# Nanobody recognition of a MIP18 family-like domain

The target is a MIP18 family-like domain-containing protein from Alphaproteobacteria.

Target sequence: MTEQAPPLEGTPLIAPSSTEHPLYDSVVEACRSVYDPEIPVNIYDLGLVYTIRIDDEGAVDVTMTLTAPGCPVAGEMPGWVAAAIEPLPGVKQVDVDLTWEPQWGMEMMSDEARLELGFM

Starting nanobody, numbered sequentially along its chain: QVQLQESGGGLVQPGGSLRLSCAASGSISSKYMMGWYRQAPGKQREPVAISFPRGDTDYAEPVKGRFTISRDNAQNKVYLQMNSLKPEDTAVYYCWLLQPGSPSPSWGQGTQVTVSS

Folding the sequences together gives this model.
Amino acid sequence: MTEQAPPLEGTPLIAPSSTEHPLYDSVVEACRSVYDPEIPVNIYDLGLVYTIRIDDEGAVDVTMTLTAPGCPVAGEMPGWVAAAIEPLPGVKQVDVDLTWEPQWGMEMMSDEARLELGFM
Amino acid sequence: QVQLQESGGGLVQPGGSLRLSCAASGSISSKYMMGWYRQAPGKQREPVAISFPRGDTDYAEPVKGRFTISRDNAQNKVYLQMNSLKPEDTAVYYCWLLQPGSPSPSWGQGTQVTVSS
């Protein structure tokens, strides 16, 4: 386990991510282009992305959460994530699902996110 | 309302090089994803290259090692350097960008690249 990965992605509390798939790093970078509307950190480093699944046909399934269930953009953010992943070479289909299990907490942020918020 | 205009296409011999440019009508942000698609006659558009906000890039397999995407946010431009061109690279090339929080990208009008003897 690296100090720079968000703590929960792909752990036994959630489904495993396709970390060895050739598109995995590009999907992570696409997720890093999506920002939480209230916290000036991208959603991947906030720990909001729980699972990235990619099959051999290029279908991408992302399971993610939000900082709170009553978030005003709960209906929109999955579409923003899908729009960031769709243009990646080799991607054929994108589905993004919200979950609230496990509940998100601030301890789920990466070390990079903690540093950014401390300097802002 | 960013509008995009490509340029730099043309006719080139196999093995040659071209540099495409994409000019944006408004300021481009370091937070935008940006890239290039191409469409050959009778085929669907396909991705070519991506520039991520943090500076990483990705390429479609047929162009890896031959094409390089770059961007100049200060000049509101995105470039595609195309080396070792092959007849299979013949297509209309489109640039695009995706603003954070947008459900769809903005597209340019396209520039024709023809690779022929």
């Amino acid at each position: 386990m690296t100090e720079q990965a968000p703590p929960l992605e792909g752990t036994p509390l959630i489904a495993p991510s396709s970390t060895e798939h050739p598109l995995y790093d590009s999907v992570v970078e696409a997720c890093r282009s999506v920002y939480d509307p209230e916290i000036p950190v991208n959603i991947y480093d906030l720990g909001l992305v729980y699972t990235i699944r990619i099959d051999d046909e290029g279908a991408v399934d992302v399971t993610m959460t939000l900082t709170a269930p009553g978030c005003p953009v709960a209906g929109e953010m999955p579409g923003w994530v899908a729009a960031a992943i769709e243009p990646l070479p080799g991607v054929k289909q994108v589905d993004v699902d919200l979950t609230w299990e496990p509940q998100w907490g601030m301890e789920m942020m990466s070390d990079e996110a903690r540093l950014e918020l401390g300097f802002m | 309302q960013v509008q995009l205009q490509e340029s730099g296409g043309g006719l080139v011999q196999p093995g040659g090089s071209l540099r495409l440019s994409c000019a944006a009508s408004g300021s481009i942000s370091s937070k935008y994803m940006m890239g290039w698609y191409r469409q050959a006659p009778g085929k669907q558009r396909e991705p070519v290259a991506i520039s991520f906000p943090r500076g990483d890039t990705d390429y479609a397999e047929p162009v890896k090692g031959r094409f390089t995407i770059s961007r100049d946010n200060a000049q509101n431009k995105v470039y595609l350097q195309m080396n070792s061109l092959k007849p299979e690279d013949t297509a209309v090339y489109y640039c695009w960008l995706l603003q954070p929080g947008s459900p769809s990208p903005s597209w340019g009008q396209g520039t024709q690249v023809t690779v022929s003897s």

All structures and outcomes below are unverified predictions from a structural model, not measurements.

## 1. Y59L+L98T

The mutant Y59L+L98T was a far poorer predicted binder than the starting design, which remained the reference. In the binder, Leu98 of CDR3 had rested against the target's Ala83 and Ala84, while Tyr59 of CDR2 only grazed the target's Pro89. The mutant could not be placed reliably on the target. A short, polar threonine may have covered the alanines poorly, but the effects of the two changes could not be separated.

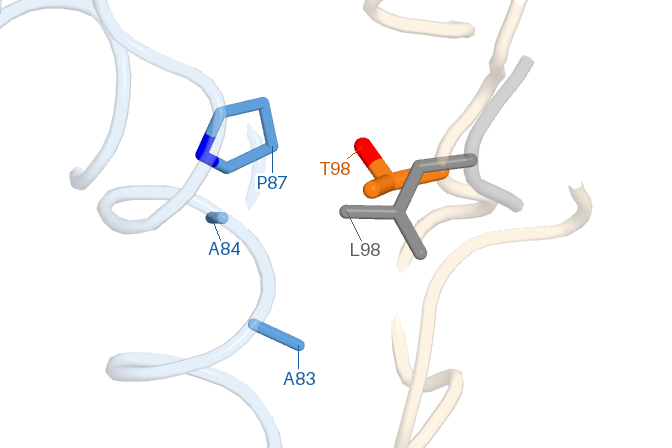
L98T near the target's Ala83, Ala84 and Pro87, with the old side chain in gray, the new one in orange and target residues in blue. Dashes in these pictures mark polar contacts in a single prediction; the text counts only contacts that most of the models share.

## 2. M33A+P103A

M33A+P103A was predicted to be severely damaging. The binder's Met33, in CDR1, had lain across the target's Ala30, Ser33 and Ala84, whereas its Pro103, in CDR3, merely brushed Ala83. No dependable binding mode emerged for the mutant. Shortening methionine to a methyl group would plausibly leave a cavity, although loosening CDR3 by removing a proline could also have contributed.

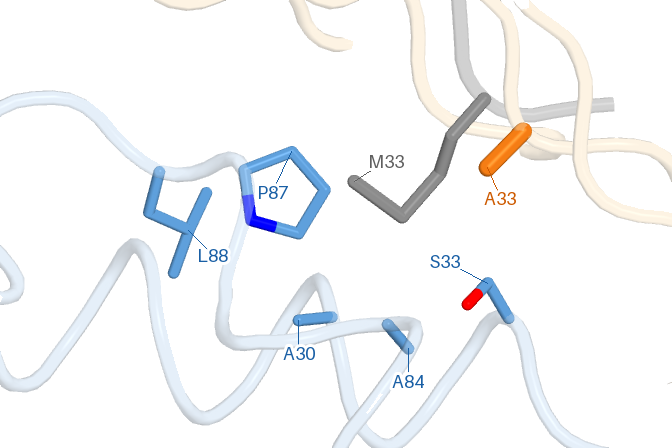
M33A with the target's Ala30, Ser33, Ala84, Pro87 and Leu88.

## 3. G101R

G101R gave a much better predicted binder and became the reference. Gly101, in the binder's CDR3, had offered a backbone hydrogen bond to the target's Trp80. Arginine instead hydrogen-bonded to the backbone of the target's Asp36 and packed against Pro37 and Trp80. Its long stem and flat, polar tip suit a site that presents rings beside exposed backbone, and this combination probably accounted for the gain.

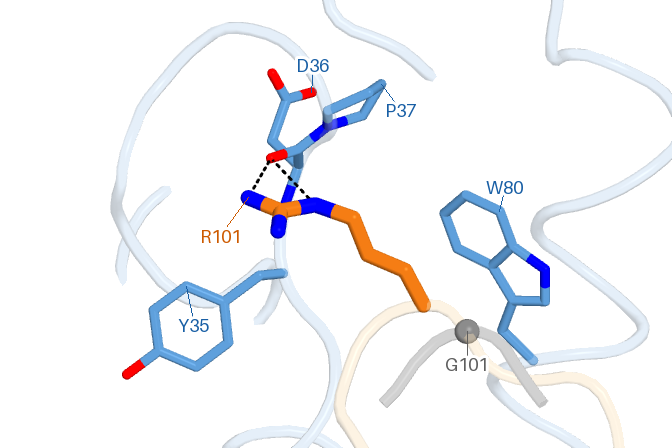
G101R with the target's Tyr35, Asp36, Pro37 and Trp80.

## 4. K31W+I50M

The changes K31W+I50M were predicted to be highly damaging. Lys31 of the binder's CDR1 had leaned on the target's Tyr35, and Ile50 of its CDR2 had fitted against the target's Pro87, Leu88 and Pro89. The mutant's position on the target was uncertain. Tryptophan may have been too bulky, or flexible methionine a poor substitute for compact isoleucine against that nonpolar loop.

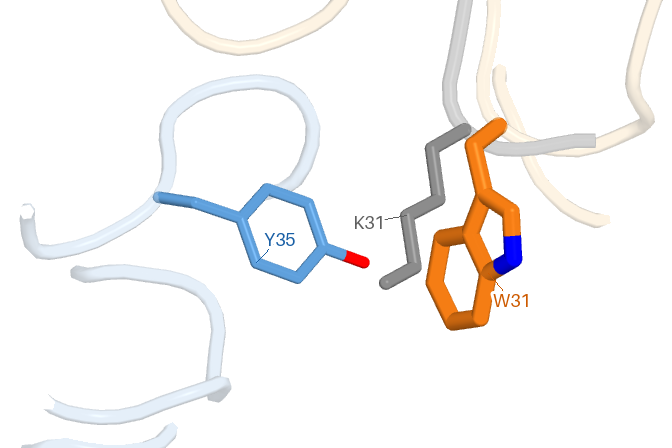
K31W beside the target's Tyr35.

## 5. M33I

The single change M33I produced a much poorer predicted binder. Methionine's CDR1 contacts with the target's Ala30, Ser33 and Ala84 had no reliable counterpart, because the model found no convincing complex. Isoleucine is similarly hydrophobic, but it branches next to the backbone and has less reach. The site therefore appeared to depend on the length and pliability of methionine as well as its nonpolar character.

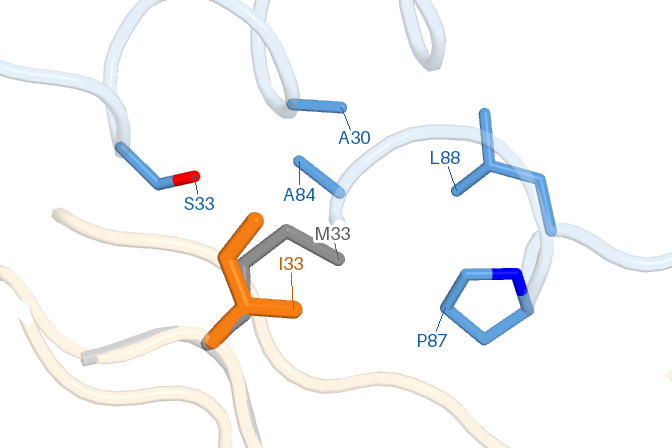
M33I, laid onto the earlier design's pose, with the target's Ala30, Ser33, Ala84, Pro87 and Leu88.

## 6. D58E

D58E was predicted to be tolerated, with essentially no net effect, and was not retained. Asp58, in the binder's CDR2, had hydrogen-bonded to the target's Ser26. The longer glutamate gave up that bond and lay against the target's Pro89, while the binder's Arg54 gained a salt bridge to the target's Glu112. These gains may have offset the loss, so the bond to Ser26 seemed replaceable.

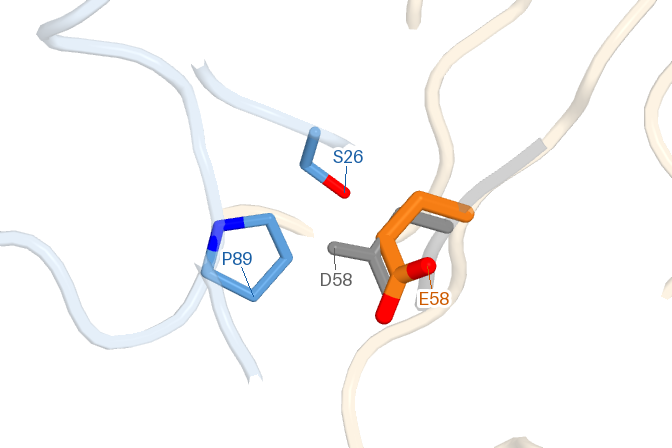
D58E with the target's Ser26 and Pro89.

## 7. F52T+W96V

F52T+W96V was a far poorer predicted binder than the reference. The ring of Phe52, in the binder's CDR2, had covered the target's Ser26, Glu29, Ala30 and Leu88, and Trp96 of its CDR3 had packed against the target's Pro87. With both aromatics reduced to small, branched residues, no trustworthy arrangement was found. Lost packing surface was the likely cause, though neither site could be singled out.

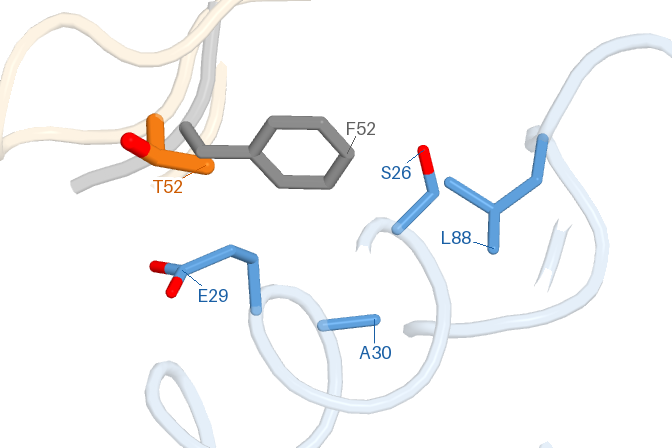
F52T, laid onto the earlier design's pose, with the target's Ser26, Glu29, Ala30 and Leu88.

## 8. F52S

On its own, F52S was predicted to be severely damaging. The mutant did not settle into a credible complex, so losing this CDR2 ring was sufficient even with the binder's Trp96 intact. Phenylalanine had bridged the helix bearing the target's Ser26, Glu29 and Ala30 and the loop bearing Leu88. Serine was presumably too small and polar to span that gap.

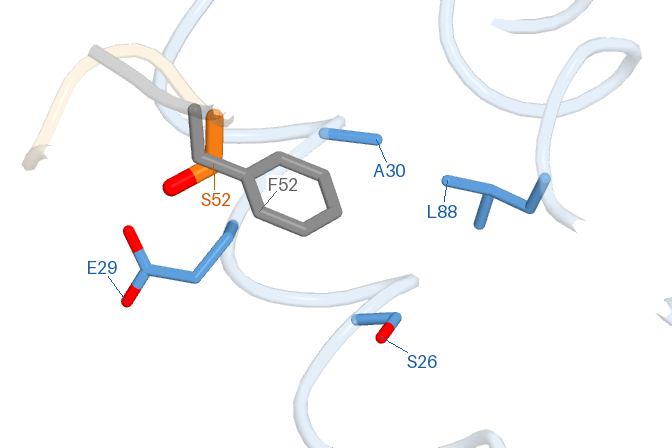
F52S, laid onto the earlier design's pose, with the target's Ser26, Glu29, Ala30 and Leu88.

## 9. P53K

P53K yielded a much poorer predicted binder. Pro53, in the binder's CDR2, had sat against the target's Ser33, and the lysine mutant had no well-defined placement. Proline supplies a compact contact and also restricts the backbone, here directly beside the binder's Phe52. Lysine may have relaxed that loop or brought a long, charged chain into a space unsuited to it.

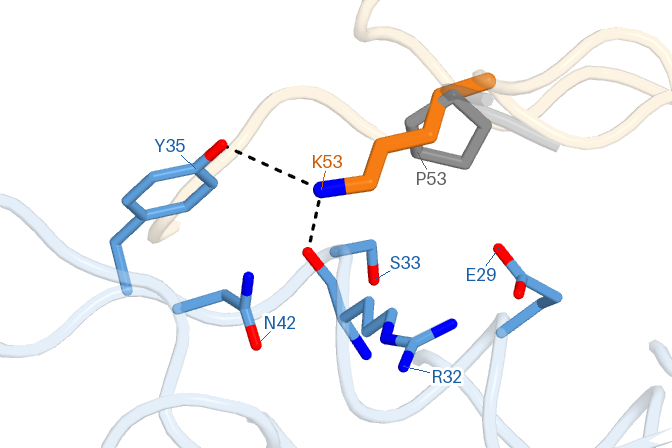
P53K with the target's Glu29, Arg32, Ser33, Tyr35 and Asn42.

## 10. I50F+R101Y

The pair I50F+R101Y was predicted to be strongly damaging, and the resulting complex was too uncertain to interpret. Phenylalanine may have crowded the target's Pro87, Leu88 and Pro89, where the CDR2 isoleucine had fitted. In CDR3, tyrosine could in principle pack against the target's Pro37 and Trp80, but might not reproduce arginine's hydrogen bond to the Asp36 backbone. Either change could have been responsible.

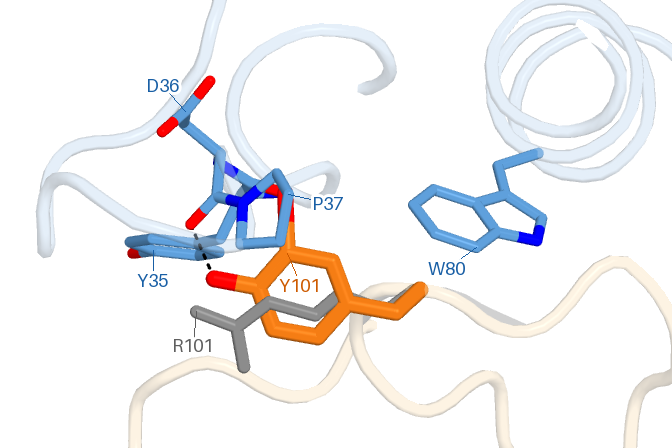
R101Y with the target's Tyr35, Asp36, Pro37 and Trp80.

## 11. R54Q+L98P

R54Q+L98P was a far poorer predicted binder. Arg54, in the binder's CDR2, had packed against the target's Arg32 despite their like charges, so glutamine might have eased repulsion while sacrificing contact. Proline at binder position 98 removed the leucine covering the target's Ala83 and Ala84 and could have distorted CDR3. No reliable complex was obtained, and any benefit of neutralizing position 54 remained unknown.

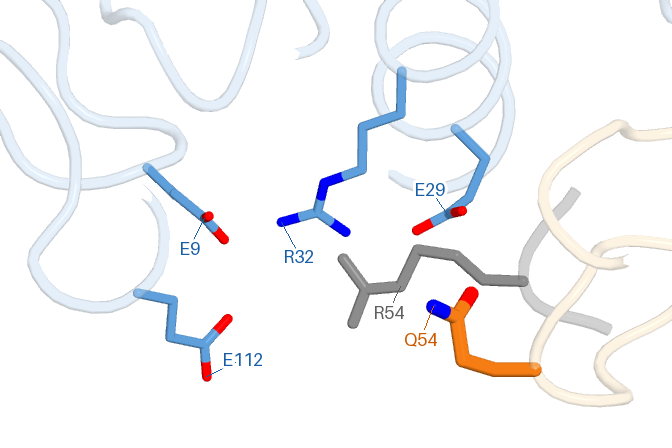
R54Q with the target's Glu9, Glu29, Arg32 and Glu112.

## 12. D56T+P103N

D56T+P103N was predicted to be advantageous, and this mutant became the reference. Asp56 of the binder's CDR2 had stood close to the target's Glu29, another negative charge, whereas neutral threonine made only light contact there. In CDR3, Pro103 had packed against the target's Trp80 in the previous reference, and asparagine just skimmed Gly79, Trp80 and Ala83. Relief of repulsion was a reasonable explanation, but neither change was tested alone.

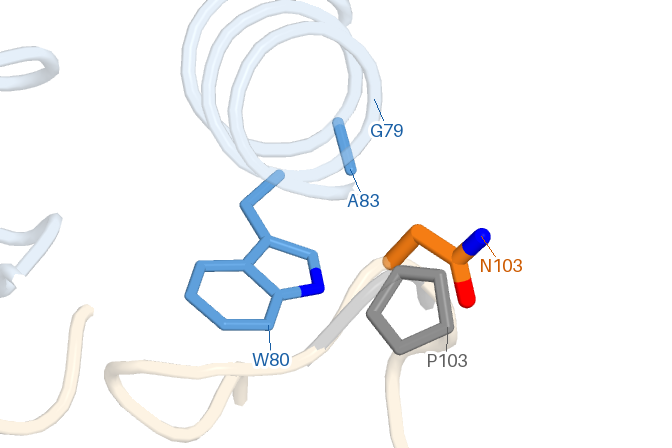
P103N with the target's Gly79, Trp80 and Ala83.

## 13. L98W+S102Q

The CDR3 changes L98W+S102Q were predicted to be very damaging. Tryptophan kept leucine's contacts with the target's Ala83 and Ala84, reached the target's Ser33 and hydrogen-bonded to its backbone. Glutamine lost serine's faint contact with the target's Trp80 and Ala83.

Elsewhere, the binder's Arg101 gained contact with the target's Tyr35, but the binder's Lys31, Ile50 and Phe52 parted from the target's Tyr35, Pro87 and Ala30, respectively. The larger ring may have shifted the interface, although a role for glutamine could not be excluded.

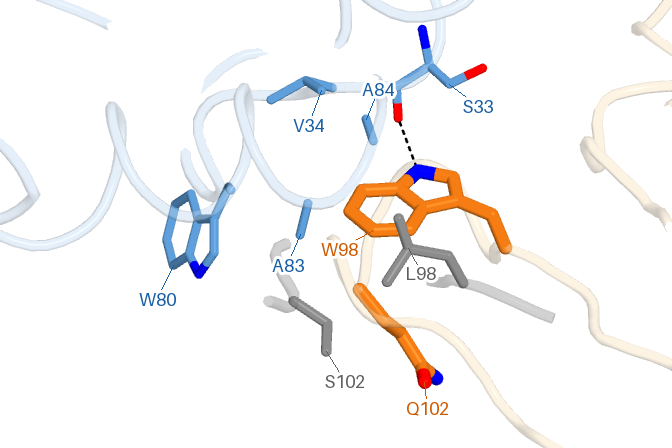
L98W+S102Q with the target's Ser33, Val34, Trp80, Ala83 and Ala84.

## 14. P100L

P100L was predicted to be tolerated but brought no gain, and the reference was kept. Pro100, in the binder's CDR3, had packed against the target's Tyr35, while leucine only brushed Ser33 and Tyr35. The neighboring Arg101 of the binder also lost its hydrogen bond to the target's Asp36 backbone. The contacts did not explain why these losses cost so little, but the result suggested that this bond was not arginine's only contribution.

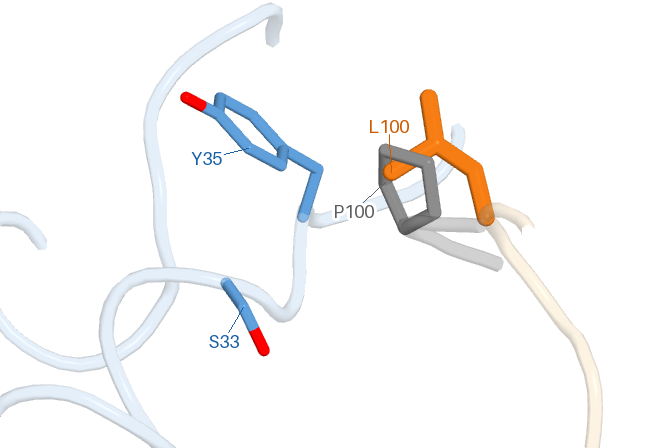
P100L with the target's Ser33 and Tyr35.

## 15. K31M

K31M was predicted to be neutral and was not carried forward. Methionine at this CDR1 position lay against the target's Tyr35, just as lysine had. Both residues can present a long, unbranched chain to an aromatic ring. Their equivalence suggested that the contact relied on nonpolar packing and that lysine's charge mattered little.

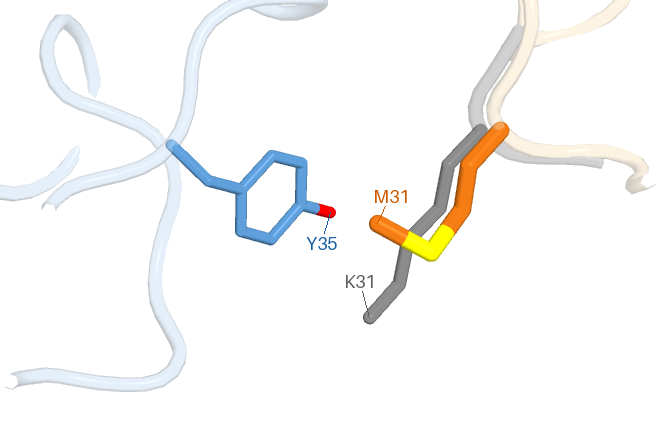
K31M beside the target's Tyr35.

## 16. F52P+N103K

F52P+N103K made a much poorer predicted binder, for which no binding mode could be trusted. Proline removed the CDR2 ring that had covered the target's Ser26, Glu29, Ala30 and Leu88. Lysine replaced a CDR3 asparagine only loosely associated with the target's Gly79, Trp80 and Ala83. Given the result of F52S, loss of phenylalanine was probably enough, leaving the effect of lysine unresolved.

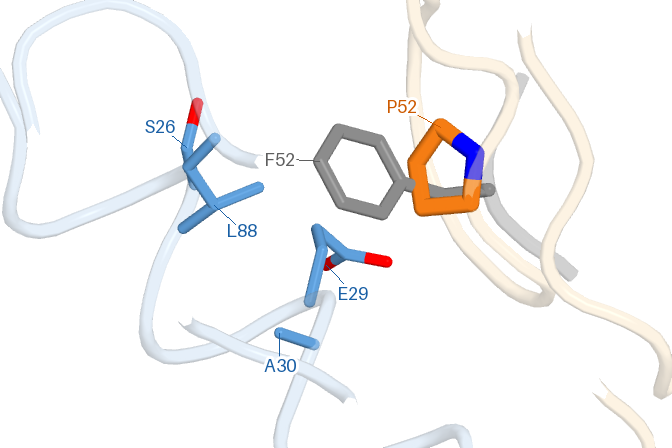
F52P, laid onto the earlier design's pose, with the target's Ser26, Glu29, Ala30 and Leu88.

## 17. K31I

K31I gave a better predicted binder and was adopted as the reference. Isoleucine preserved the CDR1 packing against the target's Tyr35, and the binder's Pro100 gained a backbone-to-backbone hydrogen bond with that same tyrosine. Since methionine had brought no benefit, removing the charge was unlikely to be the whole explanation. The compact, branched side chain may have let CDR3 settle more closely, which bulky tryptophan might not have allowed.

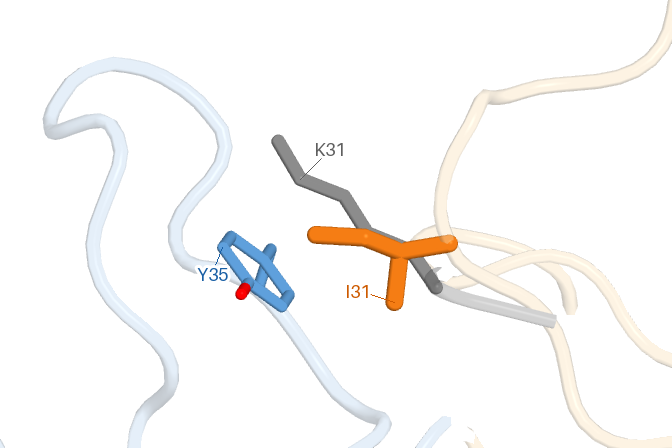
K31I beside the target's Tyr35.

## 18. Y59N

Y59N was predicted to be tolerated, leaving the reference unchanged. Like tyrosine, asparagine at this CDR2 position made only glancing contact with the target's Pro89, so the ring seemed dispensable. In hindsight, this pointed toward L98T as the more likely problem in Y59L+L98T, although leucine at position 59 was never examined separately.

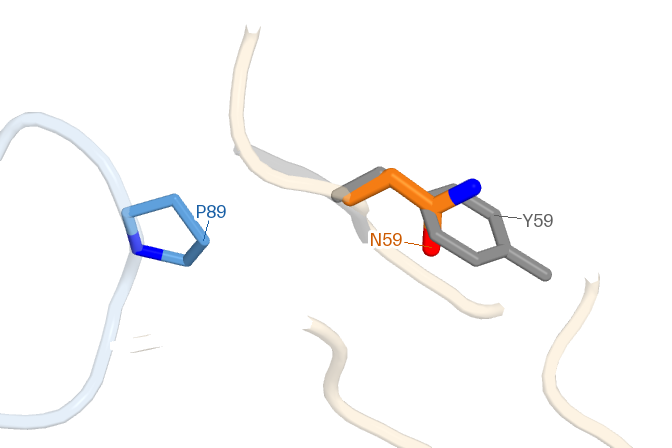
Y59N near the target's Pro89.

## 19. L98W

L98W alone was predicted to be severely damaging, and the reference stood. The CDR3 tryptophan retained contact with the target's Ala83 and Ala84, packed against Ser33, and hydrogen-bonded to both its side chain and its backbone. The binder's Asn103 also gained packing against the target's Trp80.

However, the binder's Ile31, Ile50 and Phe52 lost their respective contacts with the target's Tyr35, Pro87 and Ala30. The same pattern had appeared with L98W+S102Q, so tryptophan was sufficient to produce it. An oversized residue apparently improved its own contacts at the expense of the wider fit.

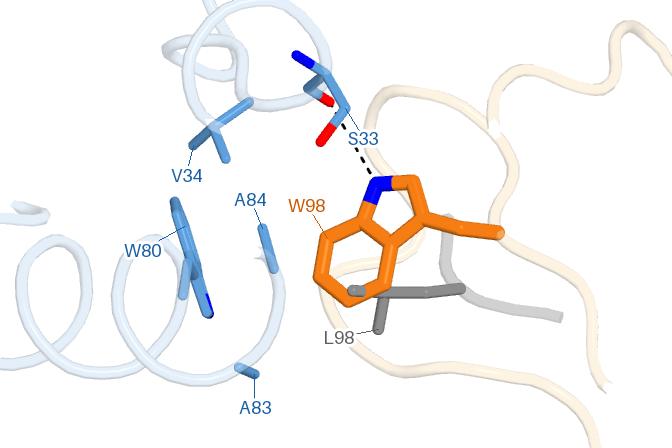
L98W with the target's Ser33, Val34, Trp80, Ala83 and Ala84.

## The resulting design

The best design was K31I+D56T+G101R+P103N, a far better predicted binder than the starting nanobody, with a confidently modelled interface.

Final sequence: QVQLQESGGGLVQPGGSLRLSCAASGSISSIYMMGWYRQAPGKQREPVAISFPRGTTDYAEPVKGRFTISRDNAQNKVYLQMNSLKPEDTAVYYCWLLQPRSNSPSWGQGTQVTVSS

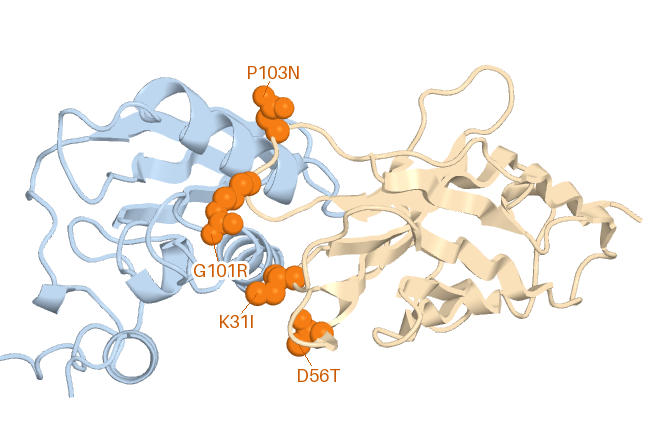
The whole final complex, with the target in pale blue, the binder in pale orange and the side chains that differ from the start as orange spheres.

## What the target wants from a binder

The predictions favored a closely fitted, largely nonpolar core. On the binder, this meant a broad ring at position 52, flexible methionine at 33, proline at 53 and medium-sized leucine at 98, together covering the target's helices around Ala30, Ser33 and Ala84. The target's Pro87–Pro89 loop was met by the binder's Ile50 and Trp96 and by its framework residues Tyr37, Pro47 and Ala60. Support for Ile50 and Trp96 came only from paired changes, and the framework positions were untested.

Around that core, the model favored arginine at binder position 101, reaching the target's Asp36, Pro37 and Trp80, and a compact, branched hydrophobe at 31 against the target's Tyr35. A neutral residue at binder position 56, near the target's Glu29, was favored only in combination with Asn103. Binder positions 58, 59 and 100 each accepted a substitution without predicted gain.

The predictions argued against shrinking Phe52, shortening or branching Met33, replacing Pro53 with lysine, and enlarging Leu98 to tryptophan. New hydrogen bonds did not compensate when the surrounding packing was disturbed.